# Designing a minibinder against a Chloroflexota DUF427 protein

A tryptophan, set in a strand and accompanied by other aromatic side chains, marks the binding site on this DUF427 domain-containing protein from Chloroflexota. The binder is an 88-residue minibinder. All structures and binding effects described here are computed, and none is measured.

Target sequence: MVKLESDSSKPKVSIEYPNITITIEFAGVVVASTSRAIKVTATGMHSEYYIPSQDIKMQFLYPMHYSIWSKDNGKVTFWTLRIRGREAEAAAWSYFNPSPACRVIKDYISFEPISVDKYSLSA

Starting binder: MKKSSGFGEFFVFNKSPEELRRHPKILRRALKIILKLFNIENGDEALEKLKKAENDPEKQIEVMKEILDNYGIEMKEEEDGIRFKLEE

This is the structural model for those sequences.
Amino acid sequence: MVKLESDSSKPKVSIEYPNITITIEFAGVVVASTSRAIKVTATGMHSEYYIPSQDIKMQFLYPMHYSIWSKDNGKVTFWTLRIRGREAEAAAWSYFNPSPACRVIKDYISFEPISVDKYSLSA
Amino acid sequence: MKKSSGFGEFFVFNKSPEELRRHPKILRRALKIILKLFNIENGDEALEKLKKAENDPEKQIEVMKEILDNYGIEMKEEEDGIRFKLEE
């Protein structure tokens, strides 16, 4: 059995502000285009990019009634992407009250790359 | 007797466990959050195992329970969702 070690560390997350542009397309529409993404990486996991809502066409995002709640990270909202009769259920998520270490991503939105038609990163 | 308030976390979904079984992406996100919170180093491997069961709702919950049990995390179904707690 793999044992969780609580004696040496709290959850570790790195926060980066990369000089990249992220473009996300779905159903022939550029839903998001940002140069202000925040890169969040948890130990042992792939990085996720969090995008400010100002850089997202929010009219295409519909909040789901399902949520995840955690004492340290508050509510996680899931979003369904809906454009031109196509739908990607739970294609994105956001944190309402993230932990202090991740407060910078409050209400920022991260997209699941496989749920969209194009997820491009460019320097 | 001490209430659980320290490092342990509680996750409560807003829907019944039966409805949550029909939402594999939400379950996978919940697992990712749990693994991140407990700093589990091979988290992507665990996520891939759960993804392989995404088309079988009954199997998804069994696989998730198996994964969490390997890390000492209790998964308890409640009326309005699923709660996760680190076993002591």

Each round mutates the baseline, the best binder so far, and is compared with it.

## Round 1: F7→L and E19→L

Binder F7, in a loop, grazes target D72, while E19 in helix 1 just reaches target Y66. The pair scores about level with the baseline and is not kept. L7 finds no stable partner, and L19 packs against Y66 without an evident net benefit.

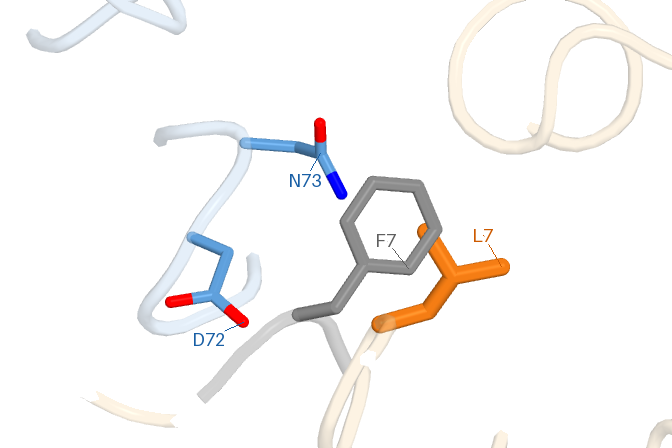
F7→L near target D72 and N73, with the old binder overlaid on the new pose, the old side chain gray, the new one orange and target residues blue. In every panel, a dashed line is a polar contact in that particular model; the text goes by what most predictions agree on, which may be fewer bonds.

## Round 2: N39→S and E41→N

Both binder residues lie in a loop, N39 brushing target K10, P11 and K12, and E41 brushing target T43 and G44. The mutations are predicted to weaken binding and are dropped. The variant has no reliable placement on the target, which such light original contacts do not explain.

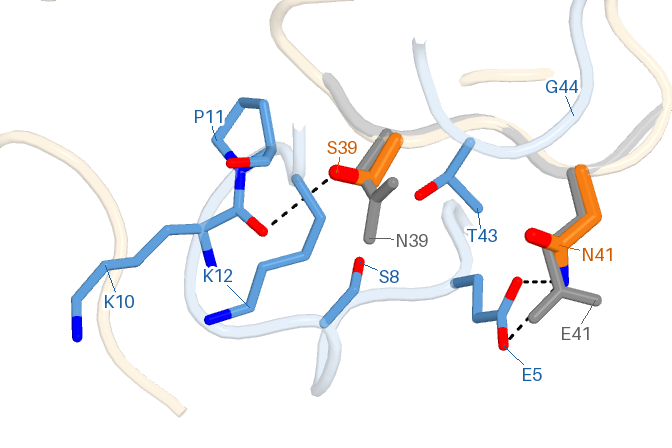
N39→S and E41→N with target K10, P11, K12, T43 and G44.

## Round 3: F10→D and L35→I

Binder loop residue F10 lightly touches target W69, S70 and K71, and L35 in helix 2 rests on target M45. The variant is inferior by the score, and its position is uncertain. Trading an aromatic ring for a charge could be costly, as could branching near the helix backbone, but the effects cannot be separated.

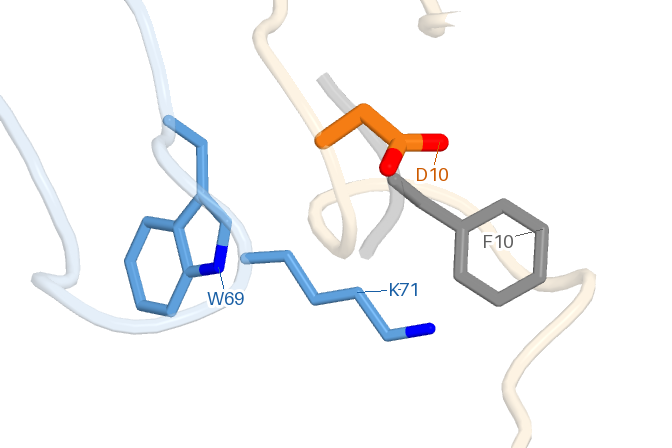
F10→D beside target W69 and K71.

## Round 4: V12→I

V12, in the binder's first strand, makes only glancing contact with target S67, I68 and W69. The modelled interaction gets weaker, so valine stays. No dependable complex emerges, and the contacts offer no clear reason why an extra methylene should matter.

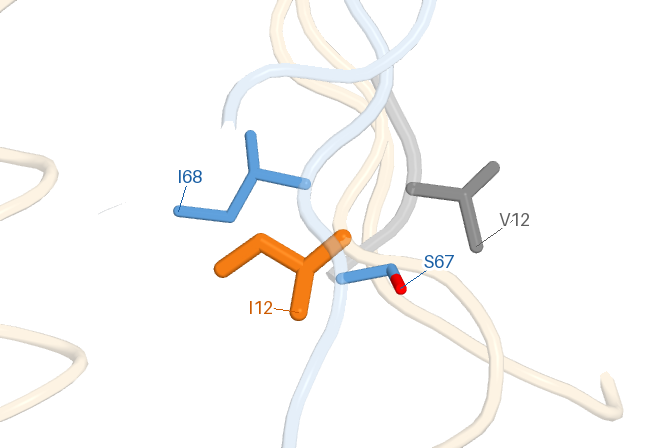
V12→I next to target S67 and I68.

## Round 5: R29→I

From binder helix 2, R29 forms a salt bridge with target E48 and lies against target I68, F78 and W93. Isoleucine scores about the same and is not adopted.

The binder shifts, bringing I29 against target E89 and binder I33 onto target F78. Binder K15, K25 and I26 lose contacts with target Y66, S115 and F78, respectively. The salt bridge thus seems dispensable when the interface can rearrange.

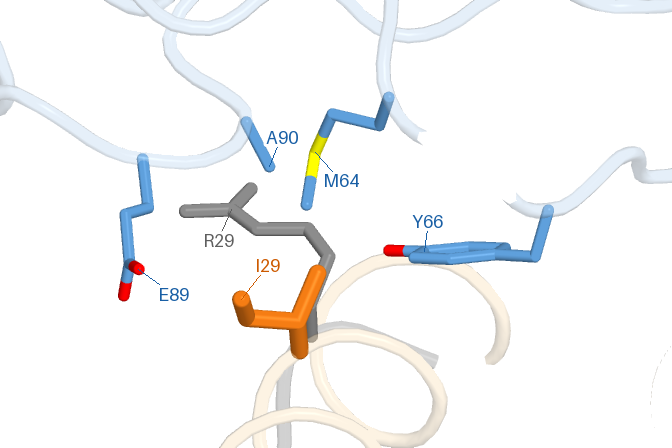
R29→I with target M64, Y66, E89 and A90, the old binder overlaid on the new pose.

## Round 6: G43→A

Binder G43, in helix 3, skims target G44 and M45. Predicted binding is essentially unchanged, and the baseline stands. The new methyl group meets M45 as binder L35 leaves it, and binder R28 gains a salt bridge with target E112. These gains and losses may roughly cancel.

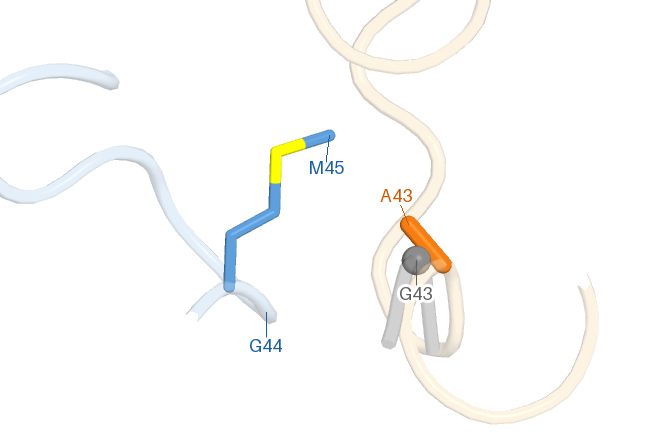
G43→A beside target G44 and M45.

## Round 7: E9→L and F11→K

Binder loop residue E9 grazes target S70, while F11 in strand 1 covers target I68, W69 and S70. This variant scores below the baseline and cannot be placed with confidence. A charged lysine plausibly suits the nonpolar I68 poorly, although L9 may share the blame.

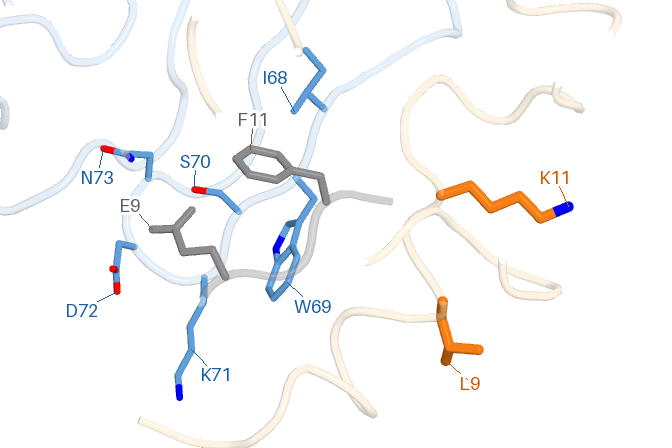
F11→K and E9→L, overlaid on the earlier pose, along target I68 to N73.

## Round 8: Y71→R

Y71, in binder helix 4, leans on L4 near the target's N-terminus. The score hardly moves, and tyrosine is retained. R71 has no persistent target contact, suggesting that this packing contributes little.

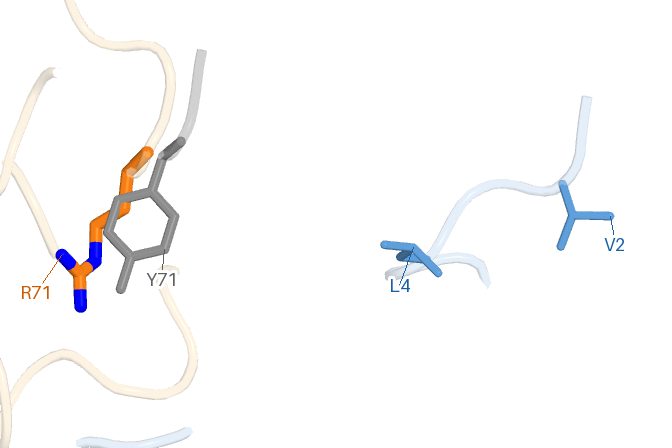
Y71→R near target V2 and L4.

## Round 9: S5→V and E9→F

Of these binder loop residues, S5 has no regular target partner and E9 only brushes target S70. The pair is predicted to weaken binding and is discarded. Its docking is uncertain, and the sparse original contacts leave the loss unexplained.

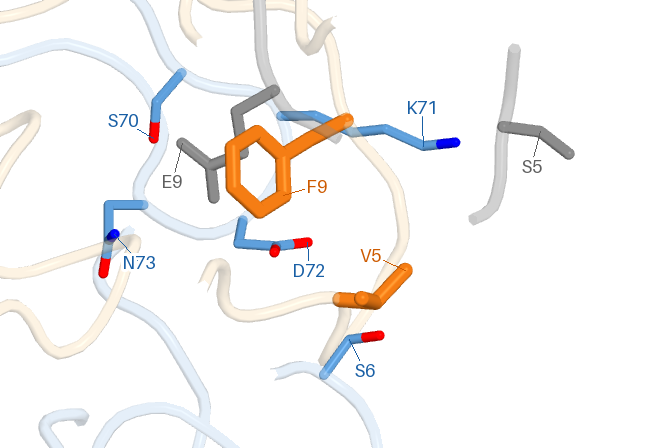
E9→F and S5→V, overlaid on the earlier pose, with target S6, S70, K71, D72 and N73.

## Round 10: F11→L and I73→L

Binder F11 lies across target I68, W69 and S70, and I73 in strand 2 touches target L4. The variant is superior by the score, and both mutations enter the baseline.

L11 packs against I68, and L73 keeps the L4 contact. Binder F10 and V12 gain backbone hydrogen bonds to target K71 and W69, respectively, and V12 also packs against W69. The smaller leucine at 11 may let the backbones approach and pair, though neither mutation is tested alone.

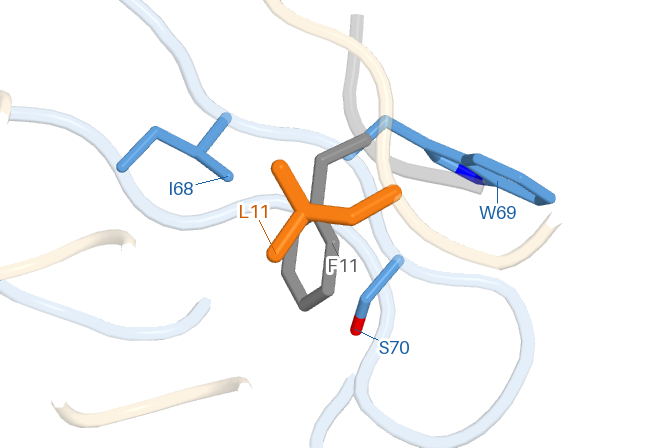
F11→L against target I68, W69 and S70.

## Round 11: L11→D

Binder L11 sits against target I68 from strand 1. With aspartate, the modelled interaction gets much weaker, and leucine stays. No trustworthy arrangement is found. A short, charged side chain probably cannot replace the hydrophobic packing, and aspartate is also a poor strand former.

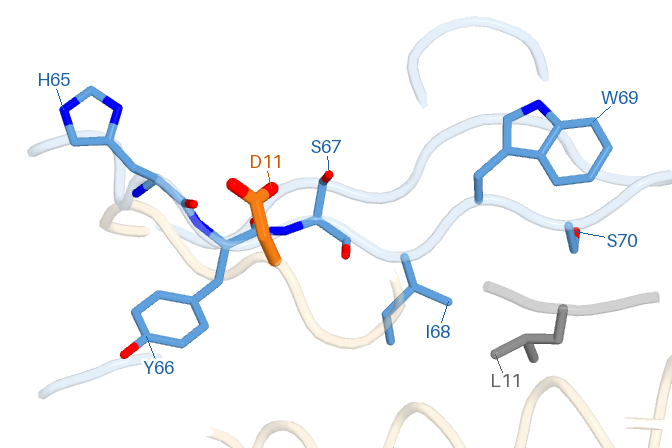
L11→D, overlaid on the earlier pose, along target H65 to S70.

## Round 12: V12→K

Binder V12 packs against target W69 and shares a backbone hydrogen bond with it. Lysine is predicted to strengthen binding and joins the baseline.

Binder K12 preserves both interactions. Elsewhere, binder L11, E19 and K25 gain packing with target S70, Y66 and E112, respectively. The bond from binder F10 to target K71 disappears, as does the packing of binder K36 on target M45. Lysine's long, flexible chain may lie along the indole ring better than a branched one, with its charge left in water.

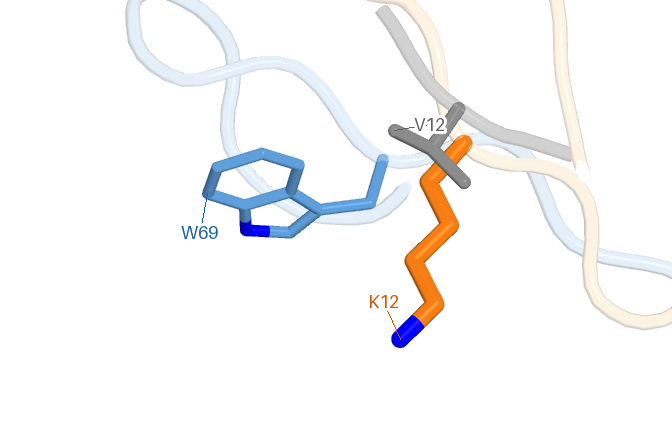
V12→K beside target W69.

## Round 13: R29→G and E41→S

Binder R29 bridges to target E48 and packs against target I68, F78 and W93, while binder E41 grazes target T43 and G44. The pair scores far below the baseline, with no convincing bound position. Glycine would leave the aromatic patch uncovered and could loosen helix 2, but S41 may also contribute.

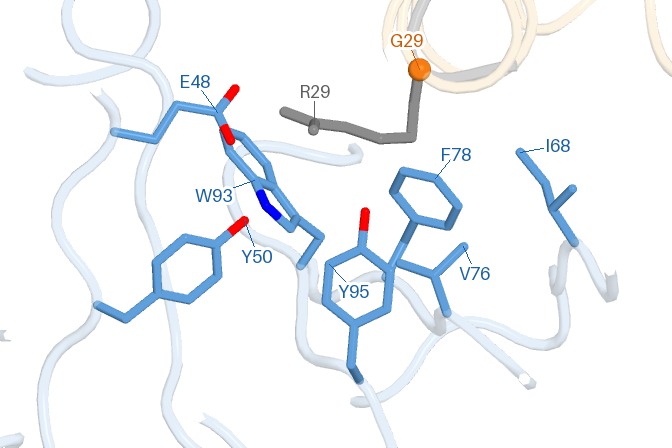
R29→G, overlaid on the earlier pose, with target E48, I68, F78 and W93.

## Round 14: R29→K and L86→F

Binder R29 again starts against target E48, I68, F78 and W93, and L86 in strand 3 touches target L4. The result is far inferior by the score and is set aside.

K29 keeps the salt bridge and aromatic contacts but loses I68, and F86 has no lasting target contact. Binder K25 loses its packing and salt bridge with target E112, and binder E19 leaves target Y66. New contacts from binder F10, N14 and I26 apparently do not compensate. Keeping the charge at 29 is not enough in this pair.

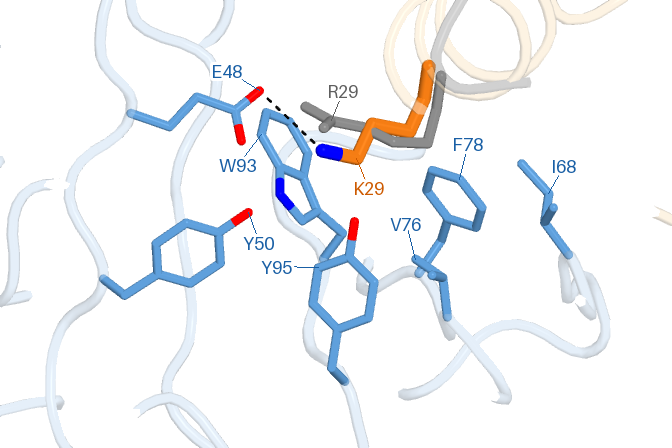
R29→K among target E48, I68, F78 and W93.

## Round 15: L11→F and R29→Q

Binder L11 touches target I68 and S70, while binder R29 pairs with target E48 and covers I68, F78 and W93. The mutations are predicted to weaken binding greatly, and neither is kept.

F11 has the same partners as leucine, but Q29 holds only F78 and W93. Binder N14 gains a hydrogen bond to target S67, while binder K12 loses its packing on target W69 and binder K25 separates from target E112. Glutamine may give up the salt bridge without offering enough nonpolar surface, though F11 could also disturb the strand.

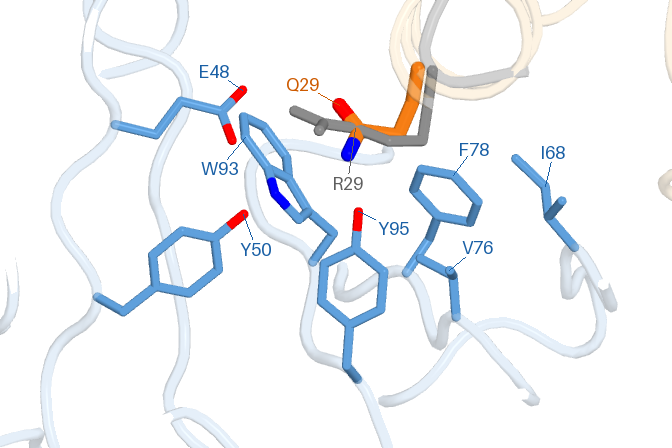
R29→Q among target E48, I68, F78 and W93.

## Round 16: E9→D and E41→D

Binder E9 sits near the like-charged target D72, and binder E41 skims target T43 and G44. The modelled interaction becomes much weaker, so both glutamates remain.

D9 has no stable contact, and D41 still skims the same residues. Binder N14 gains a hydrogen bond to target S67, but binder K25 loses target E112 and binder K36 loses its hydrogen bond to target N73. The local contacts do not explain so large a drop.

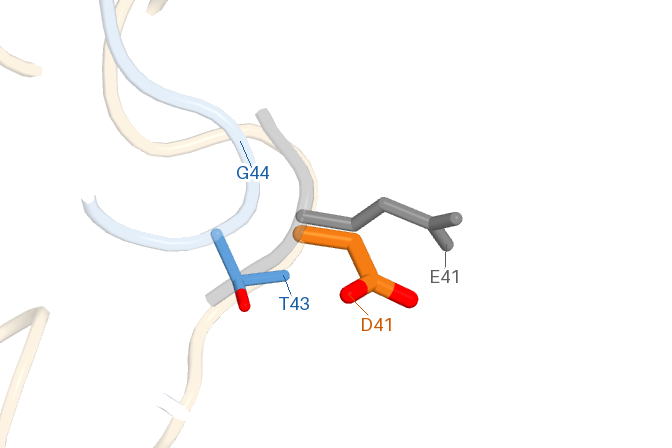
E41→D near target T43 and G44.

## Round 17: K12→L and H23→Q

Binder K12 packs against target W69 and pairs with its backbone, while binder loop residue H23 packs and hydrogen bonds with target Y66. The variant scores well below the baseline and has no reliable placement. Leucine may fit W69 poorly, or Y66 may need the histidine ring; this pair cannot distinguish the two.

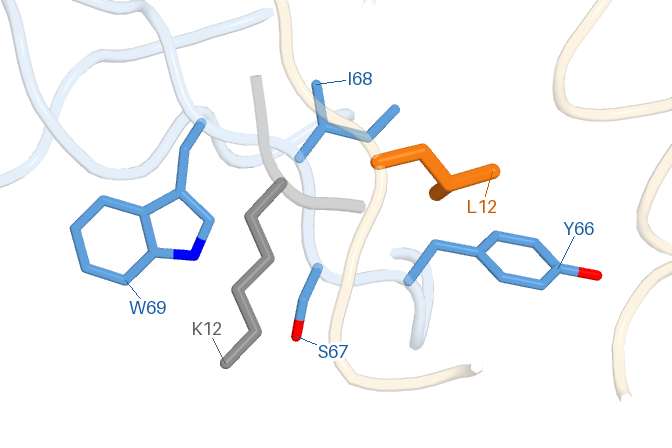
K12→L with target Y66, S67, I68 and W69.

## Round 18: R29→V and K36→F

Both residues lie in binder helix 2. R29 engages target E48, I68, F78 and W93, while K36 packs against target P11, V13 and A42 and hydrogen bonds to target N73. The pair is predicted to strengthen binding greatly and is carried forward.

The binder shifts. V29 packs against target F78, W93 and E112, and F36 against target Y95 and C102. Binder F13 gains contacts with target Y66, S67 and F78, while binder N14 and K15 lose contacts with target H65. Replacing long, charged side chains with hydrophobic ones likely seats the helix better on the aromatic surface, although neither mutation can be credited alone.

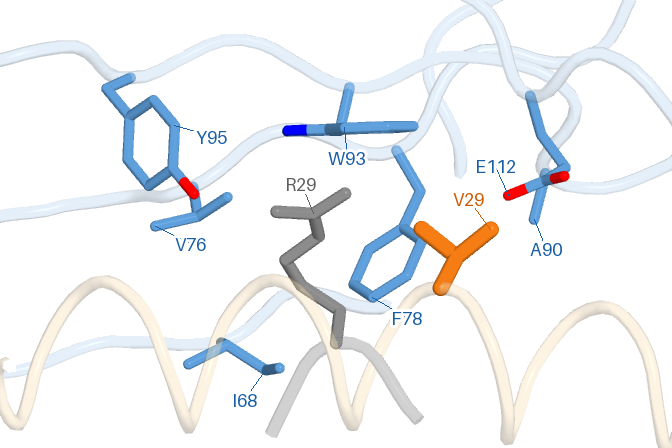
R29→V with target I68, F78, W93, Y95 and E112.

## The resulting design

The round 18 variant is the best overall, scoring far above the start with a confidently predicted interface. It carries F11→L, V12→K, R29→V, K36→F and I73→L.

Final binder: MKKSSGFGEFLKFNKSPEELRRHPKILRVALKIILFLFNIENGDEALEKLKKAENDPEKQIEVMKEILDNYGLEMKEEEDGIRFKLEE

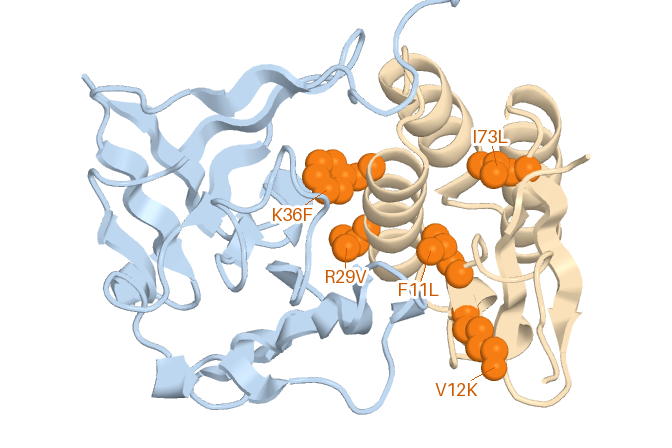
The whole final complex, with the target pale blue, the binder pale orange and side chains that differ from the start as orange spheres.

## What this target wants

The predictions favor a binder strand running along target S67 to S70, held by backbone hydrogen bonds from binder K12 and N14. It works best with leucine at 11 against target I68, lysine at 12 beside target W69, and F13 reaching target Y66 and F78.

They also favor a hydrophobic face on helix 2, with binder V29, I33, F36 and L37 covering target I68, V76, F78, W93 and Y95. Positive charges flank this face: binder R28 pairs with target E112, and K32 with target E48 and E112. Binder N42, G43 and D44 add backbone hydrogen bonds along target T43 to H46.

The predictions argue against charge at binder position 11 and isoleucine at 12. Leucine at 12 and glycine, lysine or glutamine at 29 also fare poorly, though only tested alongside other mutations. Loop positions 9 and 41 deserve caution despite their light contacts, since every pair that changes either is predicted to weaken binding.